# Substitutions in a minibinder against ribosomal protein mL53

The target is large ribosomal subunit protein mL53 from Gigaspora, possibly a single domain of it.

Target sequence: MLKYINQVDIKFAPFSKASKSSRLFLNRIMTDKARLANPNAIINTVILSDVKKDPRINITYSDGKKIHIRAGDKTIEHVLTIVNKHLRKLQDDEDFAT

Starting binder sequence: SKEKELEKIFDEVYEISLKFLKKTGDKKLEKRFLRNFPSVKNKIMKYLLSQNGIPFTKEGVLVLMVDQFQ

A model of the two together, with the target as the first chain:
């Protein structure tokens, strides 16, 4: 999953119901498989002190594109769909160039 | 050692978790956390020690801990 991702910044409050998709996303990118895809990817996690603050995910892709996801009202599937949209474009661009 | 580093991380994770649980006011979840923390810690520690090359940070361990109680 991290192949075309330079940096991920995740902010959430633990034990907040709204943080579930952010926690699941972090679990996905902290696997051995994800790290093998890009060992140089930077993953920054910040624990928010206020359980009412909206969890958020910021992604910087290898081409410099940045997205900001307000994750509090989104499922893990929705978050993955947003993240994967640009990954598919970058994969297609690489495939076309070879 | 990894075990020694993990023990320090779990001490921090315990304090952070309890702080947030008291802020939420969910006394049932807080009681469950206090009761089950030692067994959940041992489960997660066993998992993390069996993994090769996975960096374990305070934040990563906290996520694994929270998932056991959510």

Every structure and binding effect described here comes from computed models of the complex, not from measurement.

1. L62F+D67E ranks worse than the starting binder, which remains the incumbent. Binder L62 rests against target P14 and I47, while D67 forms a salt bridge with target R23 and a hydrogen bond to N27. Both replacements are larger and might crowd these sites, but the model cannot place the new binder reliably, so the cause is uncertain.

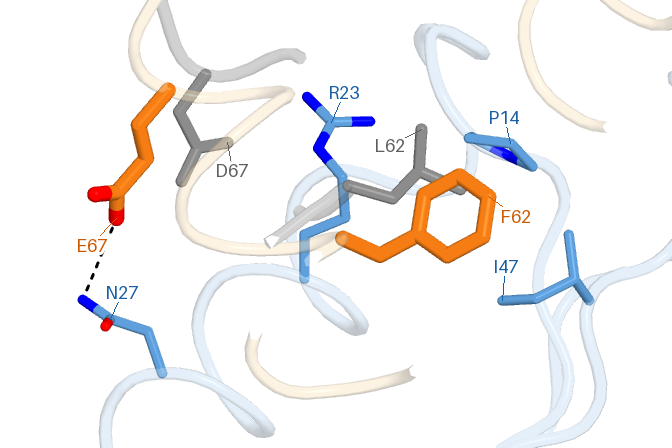
L62F+D67E near target P14, R23, N27 and I47, with old side chains gray, new ones orange and target residues blue. Only one of the repeated predictions is pictured each time, with dashes for its possible hydrogen bonds; some don't hold up in repeat predictions, and the text doesn't count them.

2. L21I+D67L is predicted to impair binding and is dropped. L21, in binder helix 1, normally lies against target F15. No trustworthy complex emerges, although leucine at 67 clearly lacks the charge and hydrogen-bonding atoms that pair aspartate with target R23 and N27.

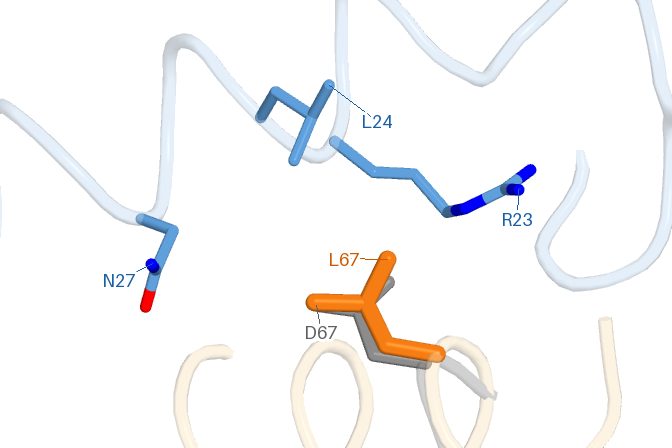
D67L with target R23, L24 and N27.

3. L21E+V66L also ranks worse, again without a dependable binding arrangement. It puts a charge where leucine meets the ring of target F15, and adds bulk where V66 meets target P14, F15 and R23. Either substitution could be responsible.

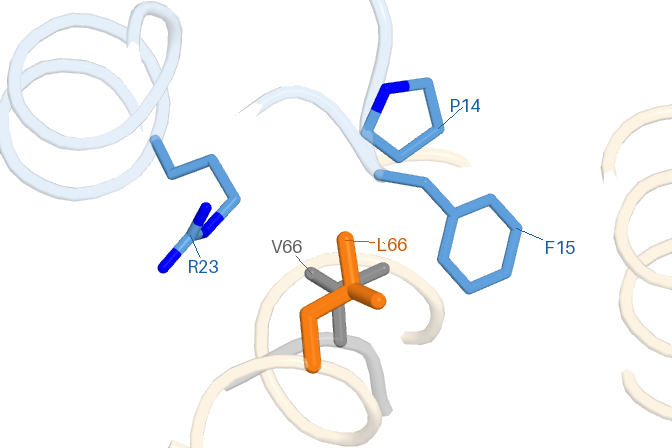
V66L with target P14, F15 and R23.

4. D67E+F69Y ranks level with the incumbent and is not kept. Glutamate retains the salt bridge to target R23 but not the hydrogen bond to N27. Tyrosine engages target F15 more fully than F69 does, while binder Q70 loses its hydrogen bond to the F15 backbone. Since D67E is tolerated here, L62F becomes the likelier problem in design 1.

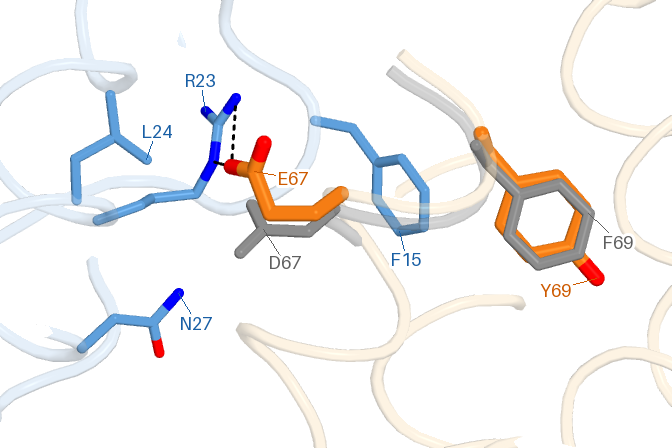
D67E+F69Y with target F15, R23, L24 and N27.

5. L21I+E59A leaves predicted binding about the same, so the incumbent stays. Isoleucine preserves the contact with target F15, which points to D67L as the probable liability in design 2. Alanine still meets target T45 but no longer reaches I47, suggesting that the long glutamate contributes little.

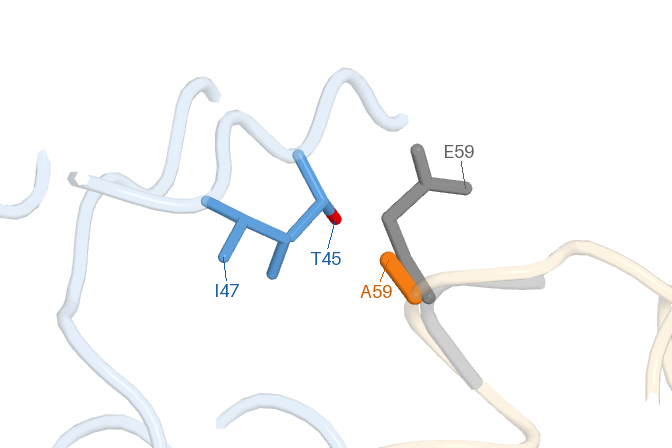
E59A with target T45 and I47.

6. N52K+I54H makes no appreciable difference to the ranking and is set aside. Binder loop residue 52 only grazes target D32, whether asparagine or lysine. Histidine trades the isoleucine's packing against D32 for glancing contacts with target M30 and D32, and binder V66 loses touch with target P14.

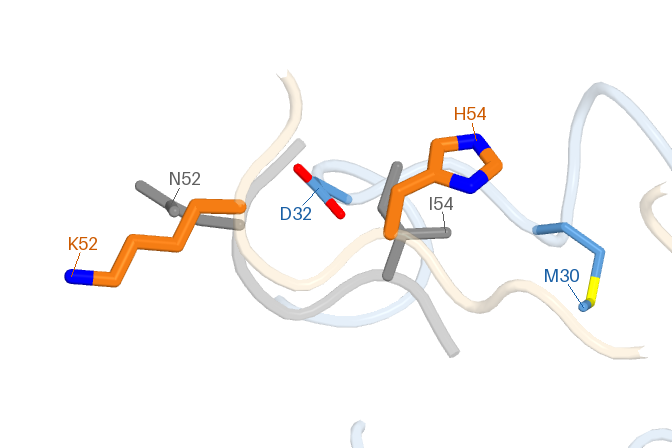
N52K+I54H with target M30 and D32.

7. K23Q+G60H ranks far better and becomes the incumbent. In binder helix 1, K23 hydrogen-bonds to the backbone of target S49; glutamine instead bonds to the V51 backbone and lies against D50 and V51. In helix 3, histidine reaches target M30 from a position where glycine makes no steady contact. Binder F20 also gains target D50, and Q70 a hydrogen bond to target R23. Both substitutions add packing, so the credit cannot be divided.

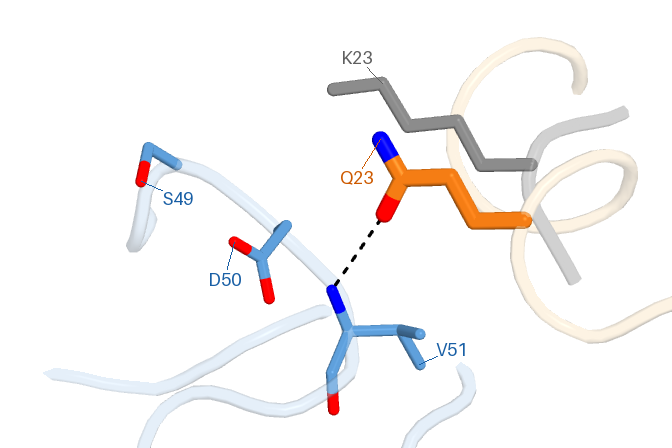
K23Q with target S49, D50 and V51.

8. N52K+E59G is predicted to improve binding and is carried forward. Glycine gives up the glutamate's packing on target T45 and I47, merely brushing F12, L26 and T45, and K52 remains marginal at target D32. The gains lie in the binder loop: the G53 backbone hydrogen-bonds to target D32, and I54 settles against M30 and T31, although Q70 loses its bond to target R23. Removing the side chain at 59 may let the binder seat differently.

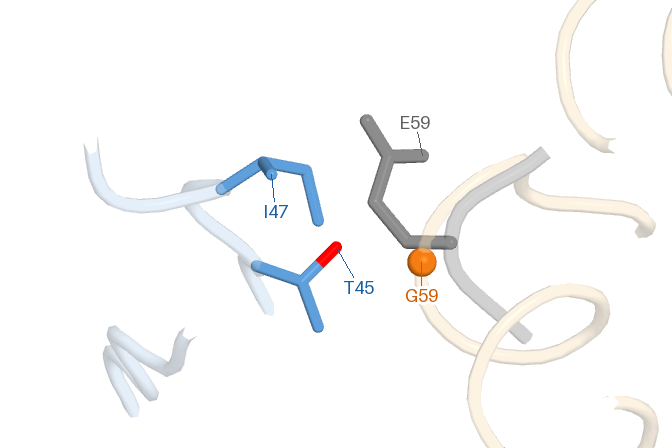
E59G with target T45 and I47.

9. V63A+V66A ranks better still and takes over as incumbent. A63 keeps target F12 and R23 but releases L26; A66 keeps F15 and R23 but releases P14. Binder H60 also leaves target L26. In exchange, binder F33 reaches target F15, and Q51 packs against target D32 and hydrogen-bonds to its backbone. Smaller side chains on helix 3 plausibly let the surrounding surfaces close together.

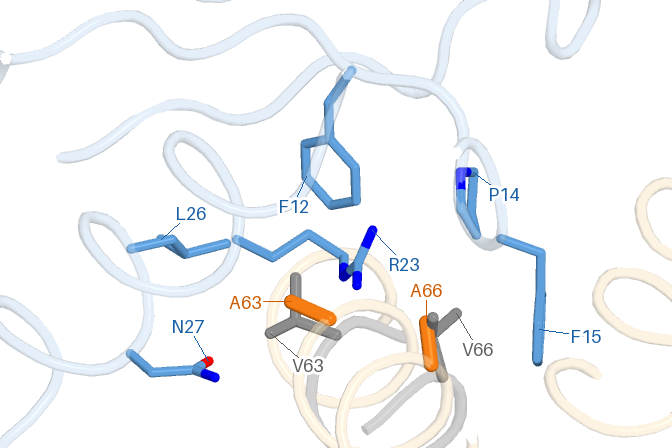
V63A+V66A with target F12, P14, F15, R23, L26 and N27.

10. With L29F+H60N, the ranking is far worse and the incumbent stands. Phenylalanine turns a faint contact with target F15 into real packing, and asparagine still meets target M30. However, binder F20 loses target I47, S49 and D50, despite new contacts from G53 to target R35 and from L62 to target F12. Extra bulk beside F15 may displace helix 1, though H60N could also contribute.

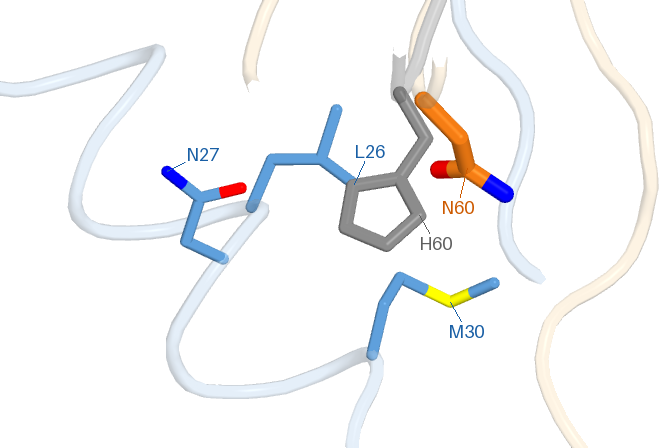
H60N with target L26, N27 and M30.

11. H60Y+A66V is predicted to impair binding and is discarded. Tyrosine adds target L26 to the M30 contact, and valine regains target P14. Yet the very contacts gained in design 9 disappear: binder F33 with target F15, and Q51 with target D32. This reversal supports a preference for alanine at 66, without clearing the tyrosine.

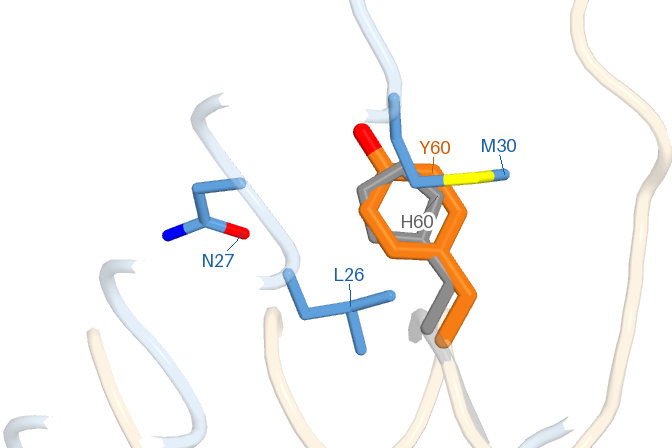
H60Y with target L26, N27 and M30.

12. S17T+L64V ranks far worse than the incumbent. Threonine meets target F15 as serine does, while the shorter valine nearly loses target N27. Binder F20 and Q23 both part from target D50, and F33 from F15. These conservative substitutions each introduce branching near a helix backbone, which may disturb a close fit.

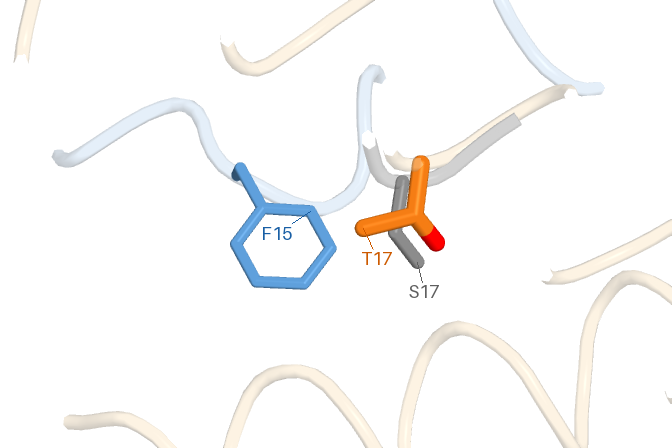
S17T with target F15.

13. F20I+D67K ranks worse and is not adopted. The F20 ring spans target A13, P14 and the stretch from I47 to V51, whereas isoleucine reaches only P14. Lysine replaces the salt bridge with a like charge near target R23 and loses the hydrogen bond to N27. Binder Q23, Q51 and Q70 shed contacts too. Both substitutions are plausible causes.

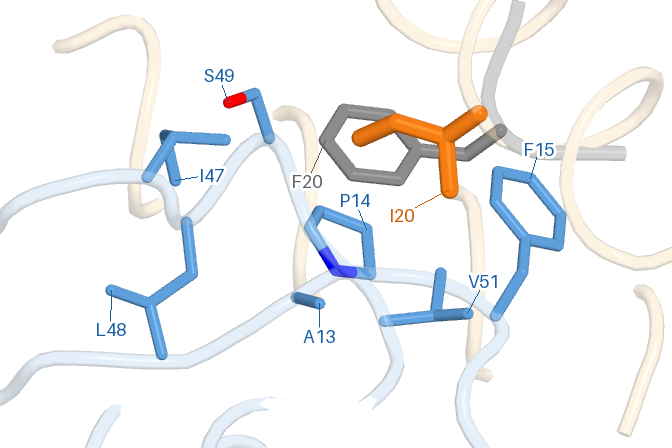
F20I with target A13, P14, F15, I47, L48, S49 and V51.

14. T24S+I54F is predicted to impair binding severely, leaving the incumbent in place. Phenylalanine touches the same target residues as isoleucine: M30, T31 and R35. Serine loses the threonine's light contacts with target F15 and V51. Nearby, binder F20 and Q23 leave target D50, and Q23 loses its hydrogen bond to V51. Either lost support from T24 or a shift imposed by the larger ring could explain this.

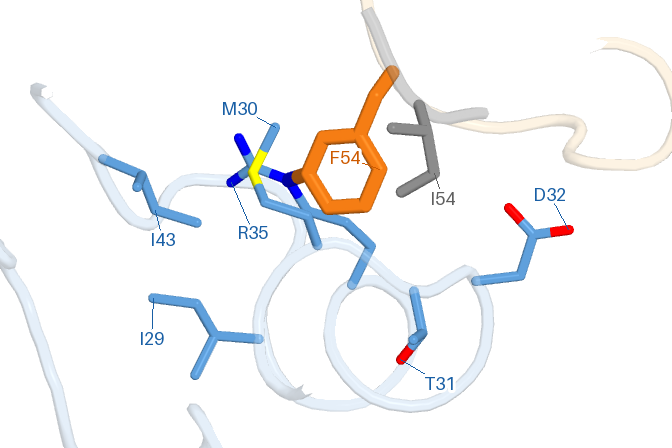
I54F with target I29, M30, T31, D32, R35 and I43.

15. E12K+K52N ties with the incumbent, which is retained. Binder position 12 has no steady target contact with either charge. Residue 52 hydrogen-bonds to target D32 through its backbone, so asparagine serves as well as lysine. Together with design 6, this suggests that E59G matters more than N52K in design 8.

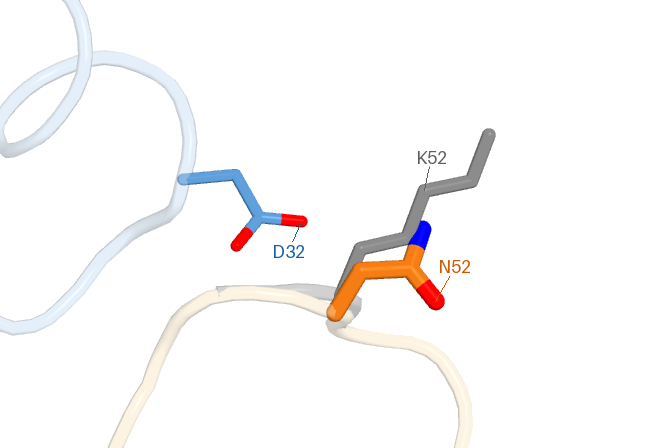
K52N with target D32.

16. For P55Q+L64G, the ranking is much worse, and neither substitution is kept. Binder P55 packs against target M30 and L64 against N27, but their replacements make only slight contact. Losing proline from the loop and putting glycine in helix 3 may also make the binder more flexible.

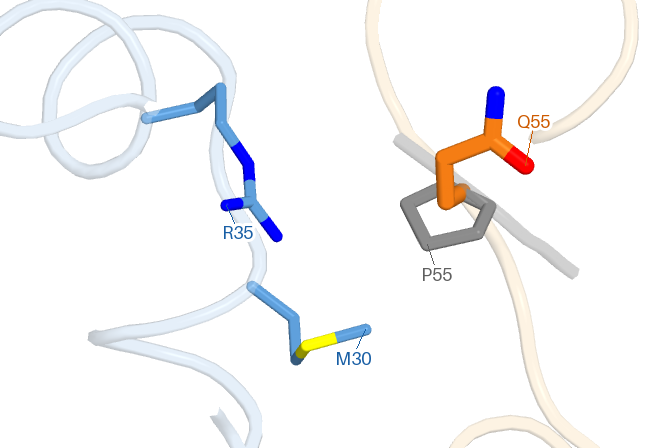
P55Q with target M30 and R35.

17. F20N+L29F ranks worse and is dropped. Asparagine touches target F15 and hydrogen-bonds to its backbone, but abandons the broad surface that F20 covers. F29 also packs on F15, while binder Q70 loses its hold on that residue and Q51 its hydrogen bond to target D32. The new contacts apparently cannot make up for those lost.

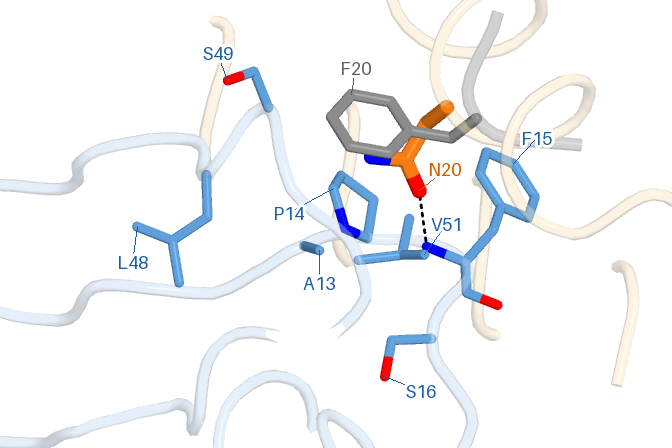
F20N with target A13, P14, F15, S16, L48, S49 and V51.

18. L21T+A63L is predicted to impair binding greatly and is rejected. Threonine still meets target F15, though with less nonpolar surface. Leucine keeps target R23 and adds L26 and N27, but leaves F12. Binder F20 loses target A13, and Q51 loses D32. A larger residue at 63 may prop the interface open, consistent with design 9, although L21T could share the blame.

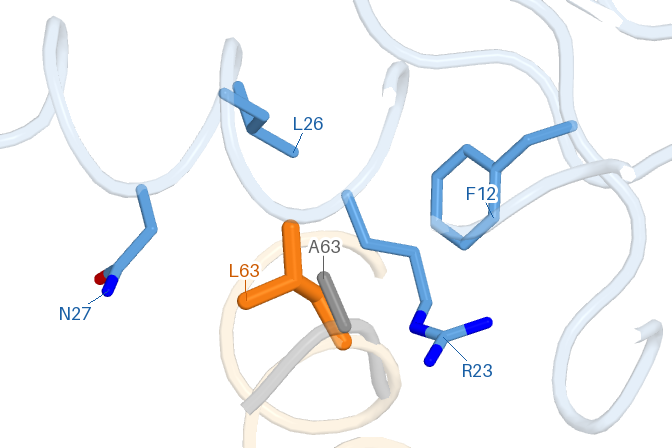
A63L with target F12, R23, L26 and N27.

The best binder overall is design 9, which carries K23Q+N52K+E59G+G60H+V63A+V66A. It ranks far better than the start, and its interface is modelled with confidence.

Final binder sequence: SKEKELEKIFDEVYEISLKFLKQTGDKKLEKRFLRNFPSVKNKIMKYLLSQKGIPFTKGHVLALMADQFQ

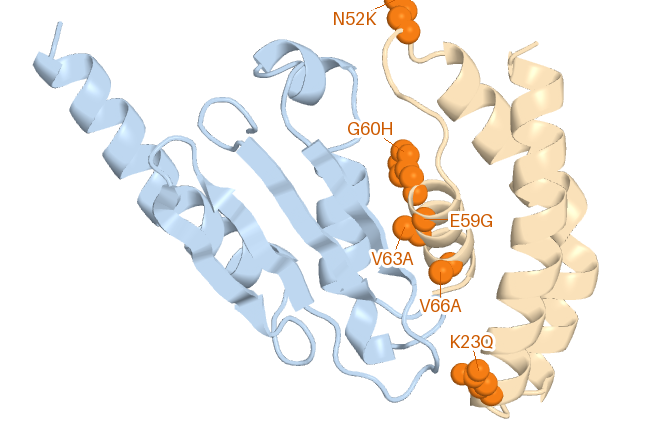
The whole final complex, with the target pale blue, the binder pale orange and side chains that differ from the start as orange spheres.

The predictions favor a binder that surrounds target F15, using S17, L21, F33, A66, F69 and Q70, and lays the aromatic ring of F20 between target P14 and the I47 to V51 stretch. Beside that ring, glutamine at 23 supplies a hydrogen bond to the target V51 backbone.

On helix 3, they favor an acidic residue at 67 facing target R23, leucines at 62 and 64, histidine at 60 against target M30, and small residues at 59, 63 and 66. In the binder loop, Q51 and the backbone of residues 52 and 53 engage target D32, while nonpolar I54 and P55 cover M30. The side chains at 12 and 52 appear to matter little.

Because substitutions come in pairs, most single-position preferences remain inferences. With that caution, the predictions argue against removing the ring at 20 or the negative charge at 67, shortening L64, or adding bulk at 29, 62, 63 or 66. A new local contact appears to be a poor trade when it loosens the binder's hold on the target's D32 or I47 to V51 regions.